# A minibinder against the acetylase RimI

A tryptophan on a helix of the target, ribosomal protein S18 acetylase RimI, offered its broad indole face to the binder. Around it lay other nonpolar side chains, a row of arginines and several aspartates. The starting minibinder, 72 residues long, met this site with two helices, a strand and adjoining loops. All structures and binding effects described here came from calculation rather than experiment.

Target sequence: MAIGIREARGTDAERVTRIYVESWNAGFGDLMGTIRLDEARIRRWENDLTSGRNRWWVAETTEDTHGPPRIVGLVGVGPSRDPIDPKLGELDTIAVDPTHWRGGVGTALMRTALRALAESGYREAVLWTVTGYARGQAFYEATGWRRDGNTRDDGRQLSFRHSLRDLDVDRG

Starting binder: MIIRYKVNSNLYIDFEEDDDGILTPKEPVFASDDPSEAAKGRAKYLLEMLKKFPYSSIEEARDYLQDLMFRI

A model of the two together, with the target as the first chain:
């Protein structure tokens, strides 16, 4: 299975929304309740993919099929929303089709995200994730993120930080 | 008619329902008289995003707000 990373398009919205919903339900469902794939959520994702606030990429697989490459993951980055700091970037979203977890998709998307954040001139990035989401937190730690001690929304979320200076010497 | 939605212990967002049942978000309401700059910034972001769409029910507005707050 080969994994290709490309910039997302507005026409990816239906597939991106499915990945987001399925990843949410598999990762967050026990913590936050499940969500549904519907037209309203697809429209909102189409807007997010095309608005220009964040940059978005998708991961595609080329499994030996006669169909087009299949989207199996999504990542988006932009300026920090919390705190608002022009020198701080943010990993907004990373989601992988649960059937493709542990296949290198998440790592490929994370490398793309961190490189893009560094290329945008940020020296540090933040992410906010659900408290108690052990799988996601382990993945963030394994990809170089560290807790900064902050929480928000009555402790329902906690943040991680990543230094982007190390990426300037790692071209790969 | 105004529907008040609790975001967290410090923040609410009011929605105004028109005669057709369409909801639009209003300015945020803080539980504190002196909310922090971080709280105000986050509320401003959420409101800016919510204002991009009309909503046909409070459940639809809640769903988008949840997506905005808890992206991984």
């Amino acid at each position: 299975m080969a994994i290709g990373i490309r910039e997302a398009r507005g026409t990816d919205a239906e597939r991106v929304t499915r990945i987001y919903v399925e990843s949410w339900n598999a990762g967050f469902g026990d913590l936050m309740g499940t969500i549904r794939l519907d037209e309203a959520r697809i429209r909102r994702w189409e807007n997010d993919l095309t608005s220009g606030r964040n940059r978005w990429w998708v991961a595609e697989t080329t499994e030996d099929t006669h169909g087009p490459p299949r989207i199996v993951g999504l990542v988006g980055v932009g300026p920090s929303r919390d705190p608002i700091d022009p020198k701080l970037g943010e990993l907004d979203t990373i989601a992988v089709d649960p059937t493709h977890w542990r296949g290198g998709v998440g790592t490929a998307l994370m490398r793309t995200a961190l490189r893009a954040l560094a290329e945008s001139g940020y020296r540090e990035a933040v992410l906010w994730t659900v408290t108690g989401y052990a799988r996601g937190q382990a993945f963030y730690e394994a990809t170089g993120w560290r807790r900064d001690g902050n929480t928000r929304d009555d402790g329902r979320q906690l943040s991680f930080r990543h230094s982007l200076r190390d990426l300037d010497v790692d071209r790969g | 008619m105004i529907i008040r939605y609790k975001v967290n212990s410090n923040l609410y967002i009011d929605f105004e329902e028109d005669d057709d049942g369409i909801l639009t978000p209003k300015e945020p309401v803080f539980a504190s008289d002196d909310p922090s700059e971080a709280a105000k910034g986050r509320a401003k972001y959420l409101l800016e995003m919510l204002k991009k769409f009309p909503y046909s029910s409070i459940e639809e507005a809640r769903d988008y707000l949840q997506d905005l707050m808890f992206r991984i």

(1) The first candidate changed binder D to E at position 67, F to W at position 70 and I to M at position 72. On the target, the aspartate had engaged Y20, R41 and R44, the phenylalanine W24, M32 and V130, and the isoleucine F28 and I94. It was a poorer predicted binder than the start. No reliable placement emerged, so crowding by the larger side chains remained a guess.

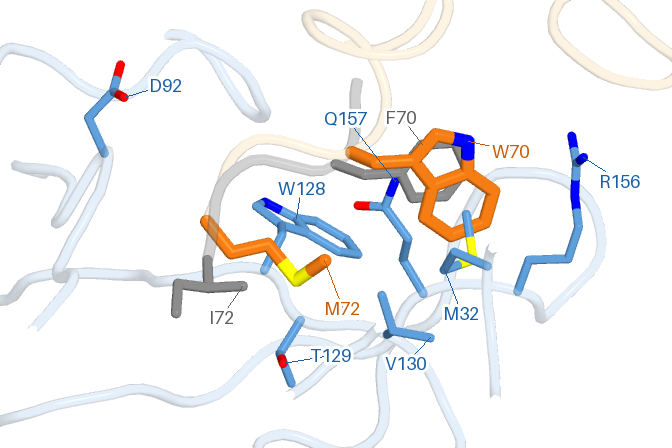
I to M at position 72 and F to W at position 70 near target M32, W128 and V130, with old side chains gray, new ones orange and target residues blue. In every panel, a dashed line is a polar contact in that particular model; the discussion ignores those that don't recur across predictions.

(2) Next came E to Y at position 60, which had grazed target R43 and R44, and I to H at position 72, the binder's last residue. The result was a poorer predicted binder. The tyrosine found no lasting partner, while the histidine hydrogen-bonded to target W128, T129 and Y140. These bonds perhaps failed to repay the lost backbone pairing with T93 and I94.

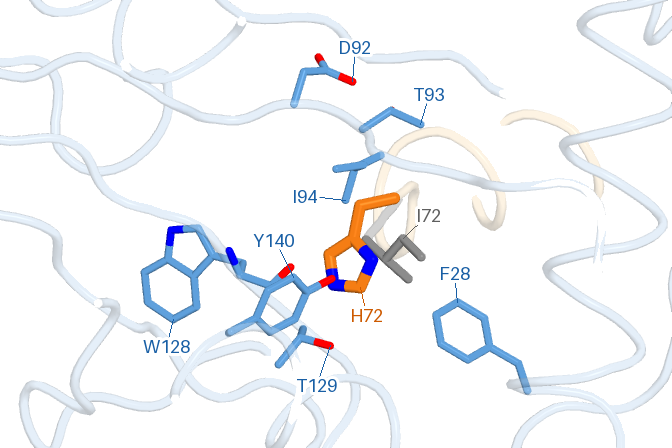
I to H at position 72 among target F28, W128, T129 and Y140.

(3) Two acids on the binder's second helix became amides: D to N at positions 63 and 67. The first had skirted target R41 and R44, and the second had formed salt bridges with both. This was a far poorer predicted binder and could not be placed reliably. The arginines probably favored a negative charge, which asparagine lacks.

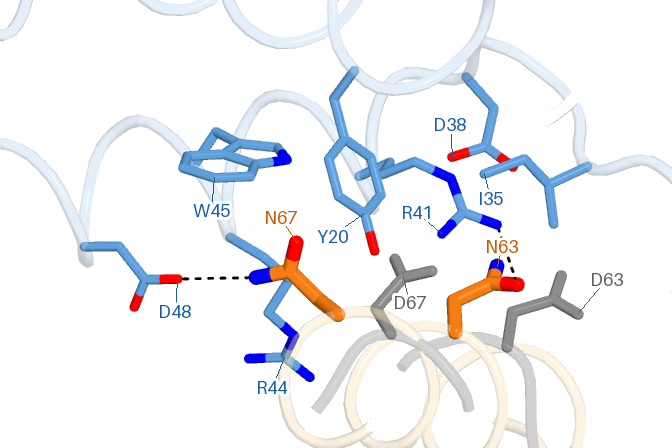
D to N at positions 63 and 67 near target Y20, R41 and R44.

(4) A single replacement, F to L at position 70, removed the ring lying against target W24, M32, V130, R156 and Q157. That alone made a far poorer predicted binder, with no dependable fit. Leucine is nonpolar too, which suggested that the pocket called for aromatic size and flatness.

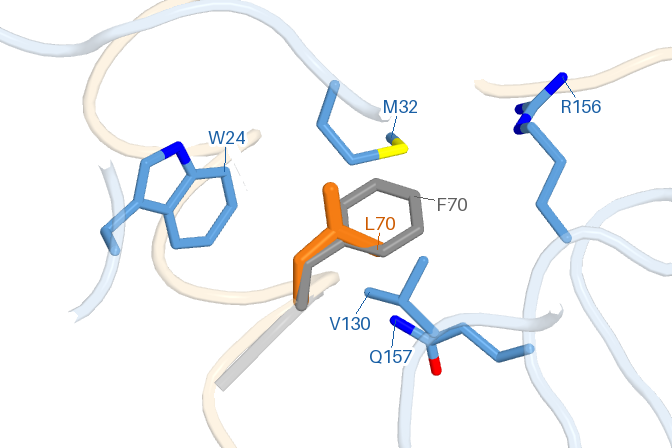
F to L at position 70 among target W24, M32 and V130.

(5) F to Y at position 70, in the same pocket, accompanied I to R at position 2, outside the interface. The candidate was about as good a predicted binder as the start, which remained the running best. Tyrosine kept the packing against target W24 and M32 and hydrogen-bonded to D153, while binder R42 lost its salt bridge to that aspartate. Gains and losses may have cancelled.

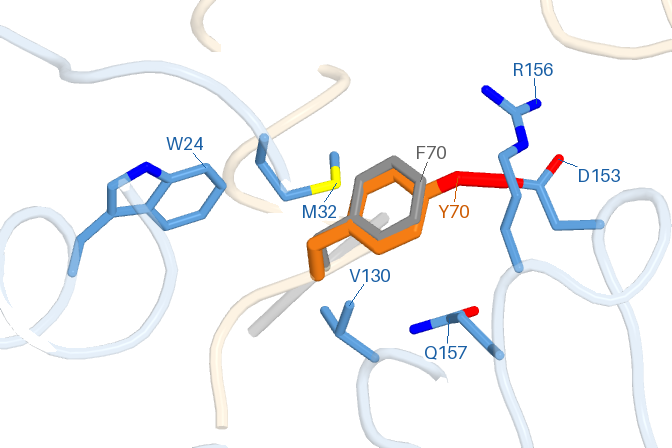
F to Y at position 70 beside target W24, M32 and D153.

(6) Y to F at position 12 removed a hydroxyl from the binder's second strand, at a residue with no lasting target contact. This gave a better predicted binder and became the running best. Phenylalanine also stayed clear of the target, so its contacts did not explain the gain; an effect on the binder's own fold was possible.

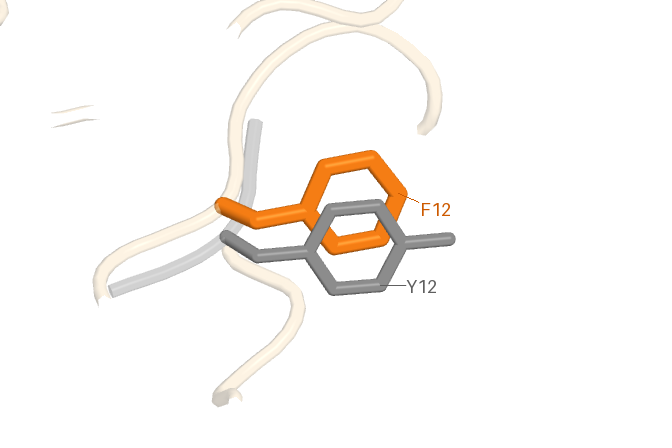
Y to F at position 12, with no target residue close enough to draw.

(7) L to V at position 68, whose backbone had hydrogen-bonded to target R81, was paired with F to L at position 70, beside target W24. A far poorer predicted binder than the running best resulted, its placement uncertain. Losing the ring probably sufficed, as in candidate 4.

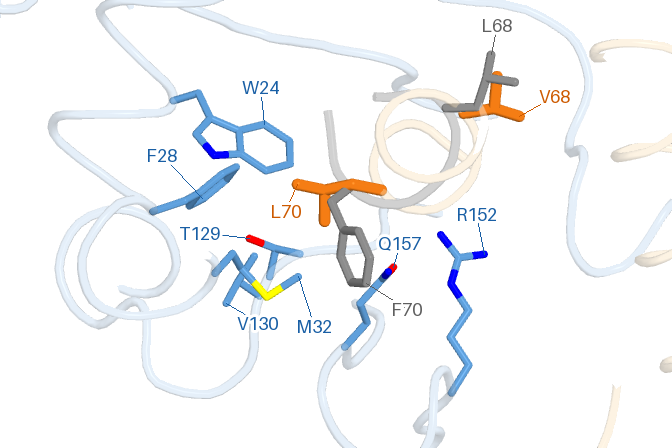
L to V at position 68 and F to L at position 70 near target W24, F28 and M32.

(8) Three replacements came together: S to T at position 9, Y to S at position 45 and E to R at position 60. The serine had hydrogen-bonded to target D154, the tyrosine had rested against R53 and R81, and the glutamate had brushed R43 and R44. The candidate was a much poorer predicted binder, lacking a reliable arrangement. Lost ring packing or repulsion between arginines could have contributed.

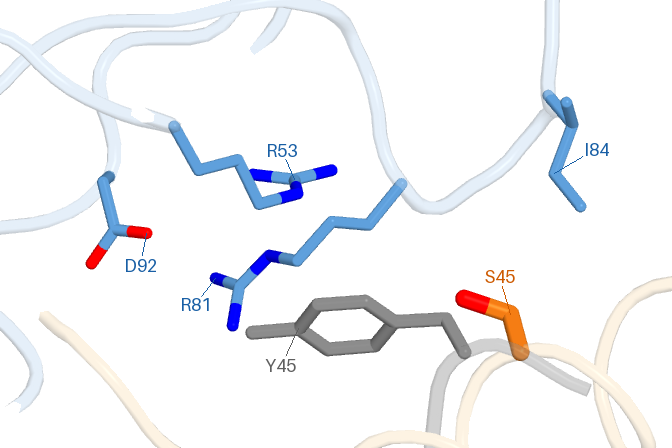
Y to S at position 45 near target R53 and R81.

(9) N to Y at position 8 and M to L at position 69 altered two residues lying against target D153, the asparagine also hydrogen-bonding to it. Together they made a far poorer predicted binder. No trustworthy complex emerged, possibly because a bulky ring or a branched chain fitted badly against this target loop.

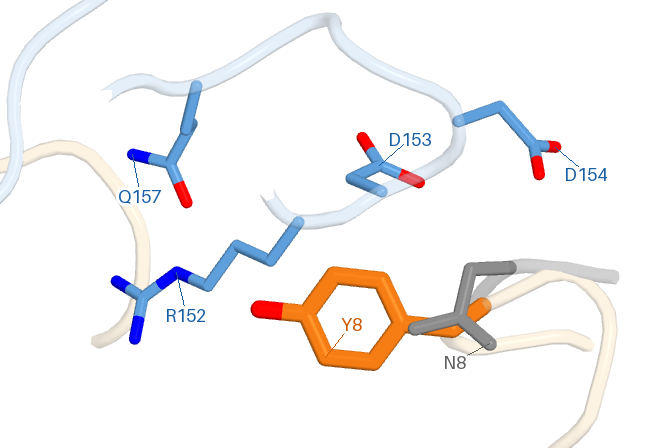
N to Y at position 8 beside target D153 and D154.

(10) This candidate combined R to Y at position 42, S to P at position 56 and Y to H at position 64. The arginine had formed a salt bridge with target D153, the serine had no regular partner, and the tyrosine had leaned on R44. It proved a far poorer predicted binder. Histidine still met target R44, but the new tyrosine retained only D82. Binder N8 and D67 also lost hydrogen bonds, suggesting a wider disturbance.

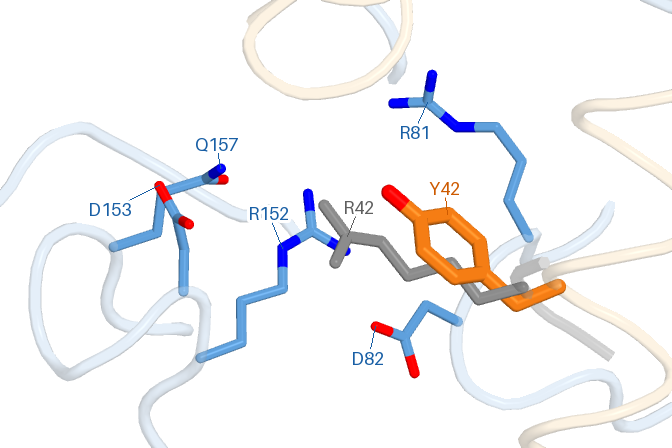
R to Y at position 42 near target D82, R152 and D153.

(11) Y to M at position 64, beside target R44, joined I to W at position 72, which in the running best nestled among target L91, T93, L127, W128 and T129. The pair yielded a much poorer predicted binder. Methionine kept the arginine contact, but tryptophan lay against target S23, F28 and A95, perhaps too large for the isoleucine's recess.

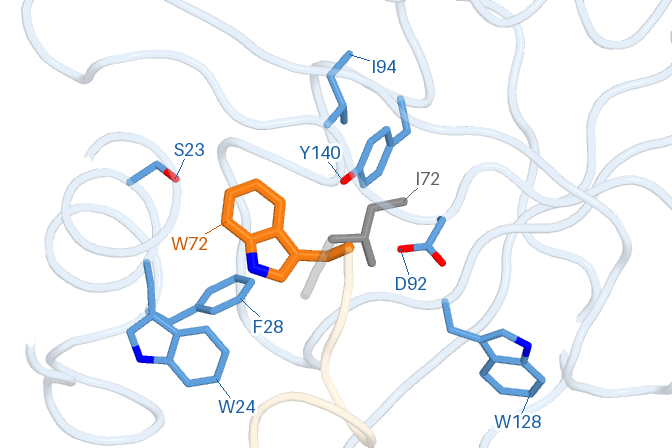
I to W at position 72 near target S23, F28 and I94.

(12) The replacements were R to F at position 42, D to I at position 67 and F to W at position 70. The first two residues had made salt bridges, to target D153 and to R41 and R44 respectively, and the third had adjoined W24. This was a far poorer predicted binder with no convincing placement, plausibly because nonpolar groups could not satisfy those charges.

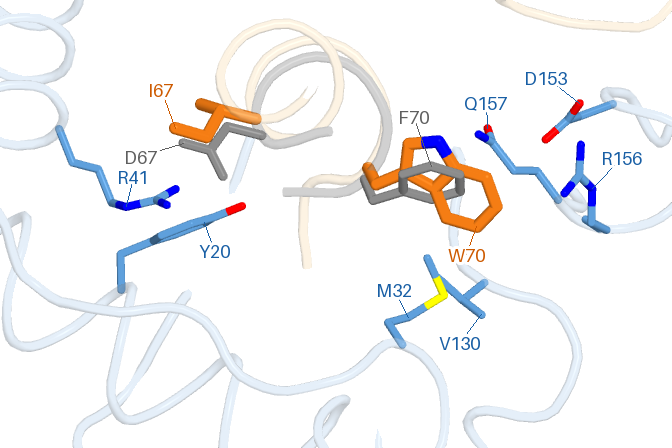
D to I at position 67 and F to W at position 70 near target Y20, M32 and R41.

(13) E to L at position 60, at the interface's rim, came with R to N at position 71. That arginine had lain against target Y20 and W45 and paired with D48 and D92. A far poorer predicted binder followed, and its contacts could not be assigned. Short, neutral asparagine seemed unlikely to bridge the two acids.

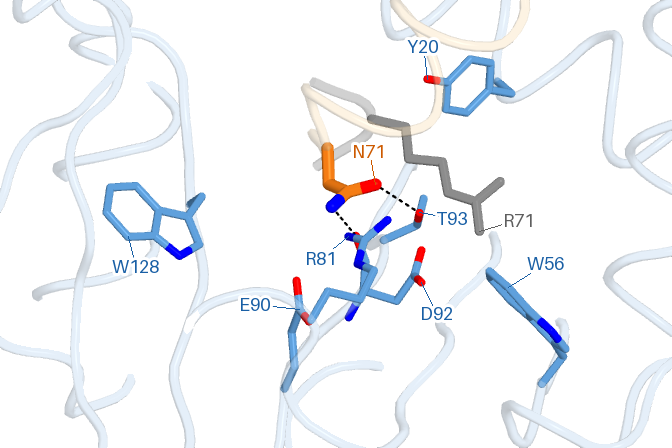
R to N at position 71 near target Y20, D92 and T93.

(14) M to W at position 49 and E to Q at position 60 affected glancing contacts with the target helix bearing R44 and D48, while D to A at position 67 removed the partner of Y20, R41 and R44. The candidate was a much poorer predicted binder, with no secure fit. As in candidate 3, lost charge at position 67 was a likely but unisolated cause.

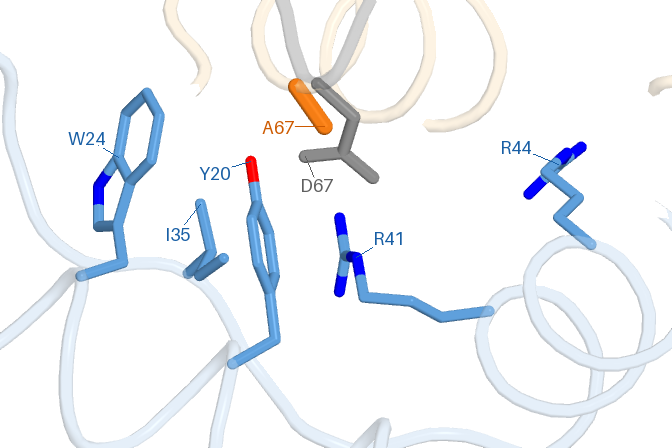
D to A at position 67 beside target Y20, R41 and R44.

(15) M to L at position 49, D to A at position 63 and Y to F at position 64 were tried together. The methionine had grazed target D48 and the aspartate R41 and R44, while the tyrosine had pressed on R44. They made a far poorer predicted binder of uncertain placement. Removing polar groups near the arginines may have mattered.

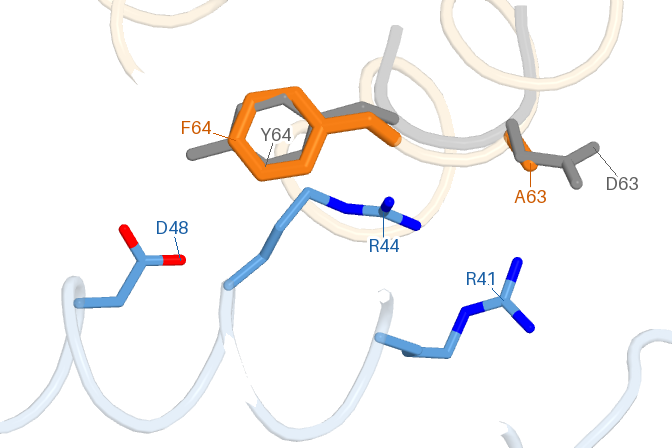
D to A at position 63 and Y to F at position 64, laid onto the earlier design's pose near target R41, R44 and D48.

(16) G to Y at position 41, just within reach of target R81 and I84, accompanied Y to Q at position 64, against R44. The outcome was a far poorer predicted binder. Yet the new tyrosine packed against both its neighbors and the glutamine hydrogen-bonded to target R44. These contacts did not explain the decline, although binder R71 and I72 each lost a packing partner.

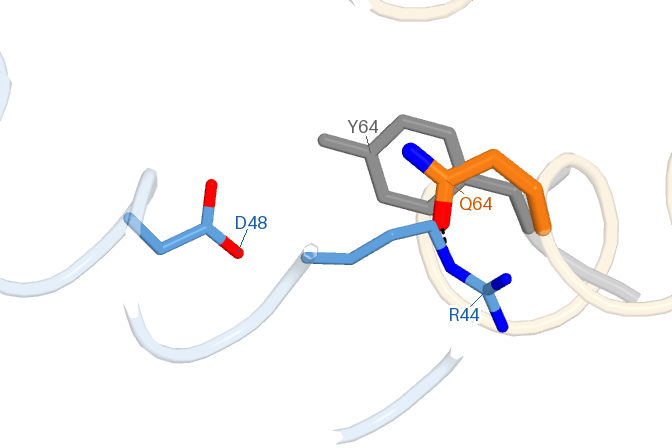
Y to Q at position 64 beside target R44 and D48.

(17) D to N at position 34 neutralized a binder loop residue, and E to D at position 48 shortened an acid on its first helix. Neither had held onto the target. The candidate was a far better predicted binder and became the running best. The new residues made no lasting contact either, leaving the gain unexplained and their shares unknown.

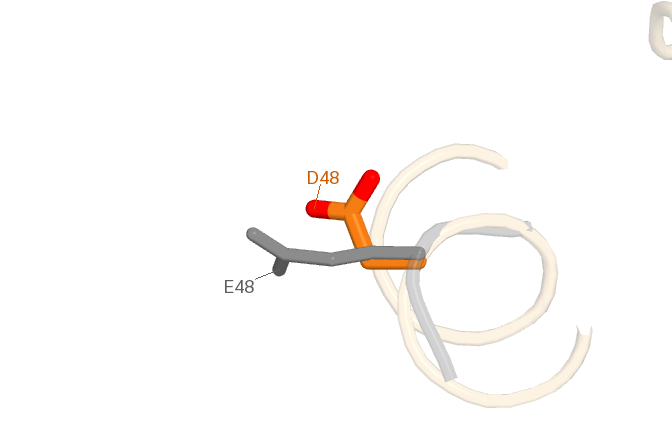
E to D at binder position 48, with no target residue near enough to show.

(18) D to N at position 20, E to K at position 27 and P to T at position 54 changed two loops and a strand, at residues without regular target partners. This better predicted binder became the running best. None of the new side chains engaged the target, and binder N8 lost its packing against target D153. Overall charge or loop flexibility may have helped indirectly.

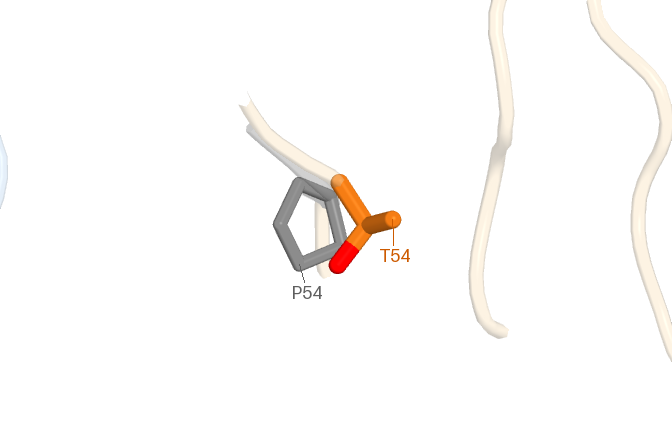
P to T at position 54, with no target residue in drawing range.

The best design overall was candidate 18, a far better predicted binder than the start. It carried the replacements of candidates 6, 17 and 18, giving binder F12, N20, K27, N34, D48 and T54.

Final binder: MIIRYKVNSNLFIDFEEDDNGILTPKKPVFASDNPSEAAKGRAKYLLDMLKKFTYSSIEEARDYLQDLMFRI

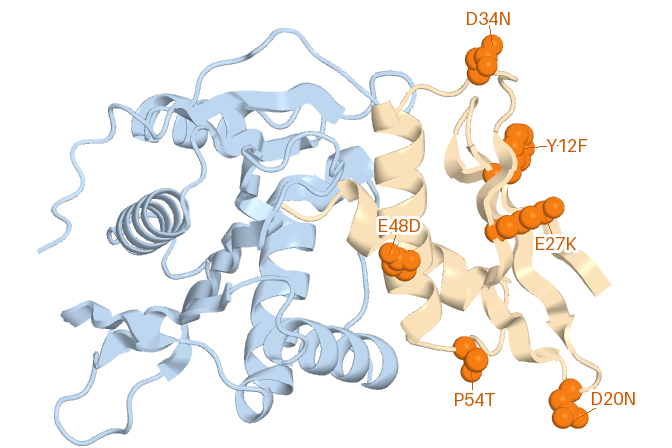
The final complex, with the target pale blue, the binder pale orange and side chains that differ from the start as orange spheres.

The predictions favored keeping the binder's C-terminal contacts intact. The clearest case was an aromatic ring at position 70 against target W24 and M32, with phenylalanine retained and tyrosine apparently tolerated. Combined replacements also pointed to aspartate at position 67 for target Y20, R41 and R44, arginine at 71 for D48 and D92, and a compact nonpolar residue at 72 beside F28. Binder N8, S9 and R42 supplied polar partners for target D153 and D154, while binder Y45 and Y64 laid rings against arginines.

Predicted gains came only from replacements outside these contacts. The predictions disfavored leucine at position 70, along with combinations that removed the salt bridges, put a ring at position 72 or gave up the tyrosines facing the target's arginines.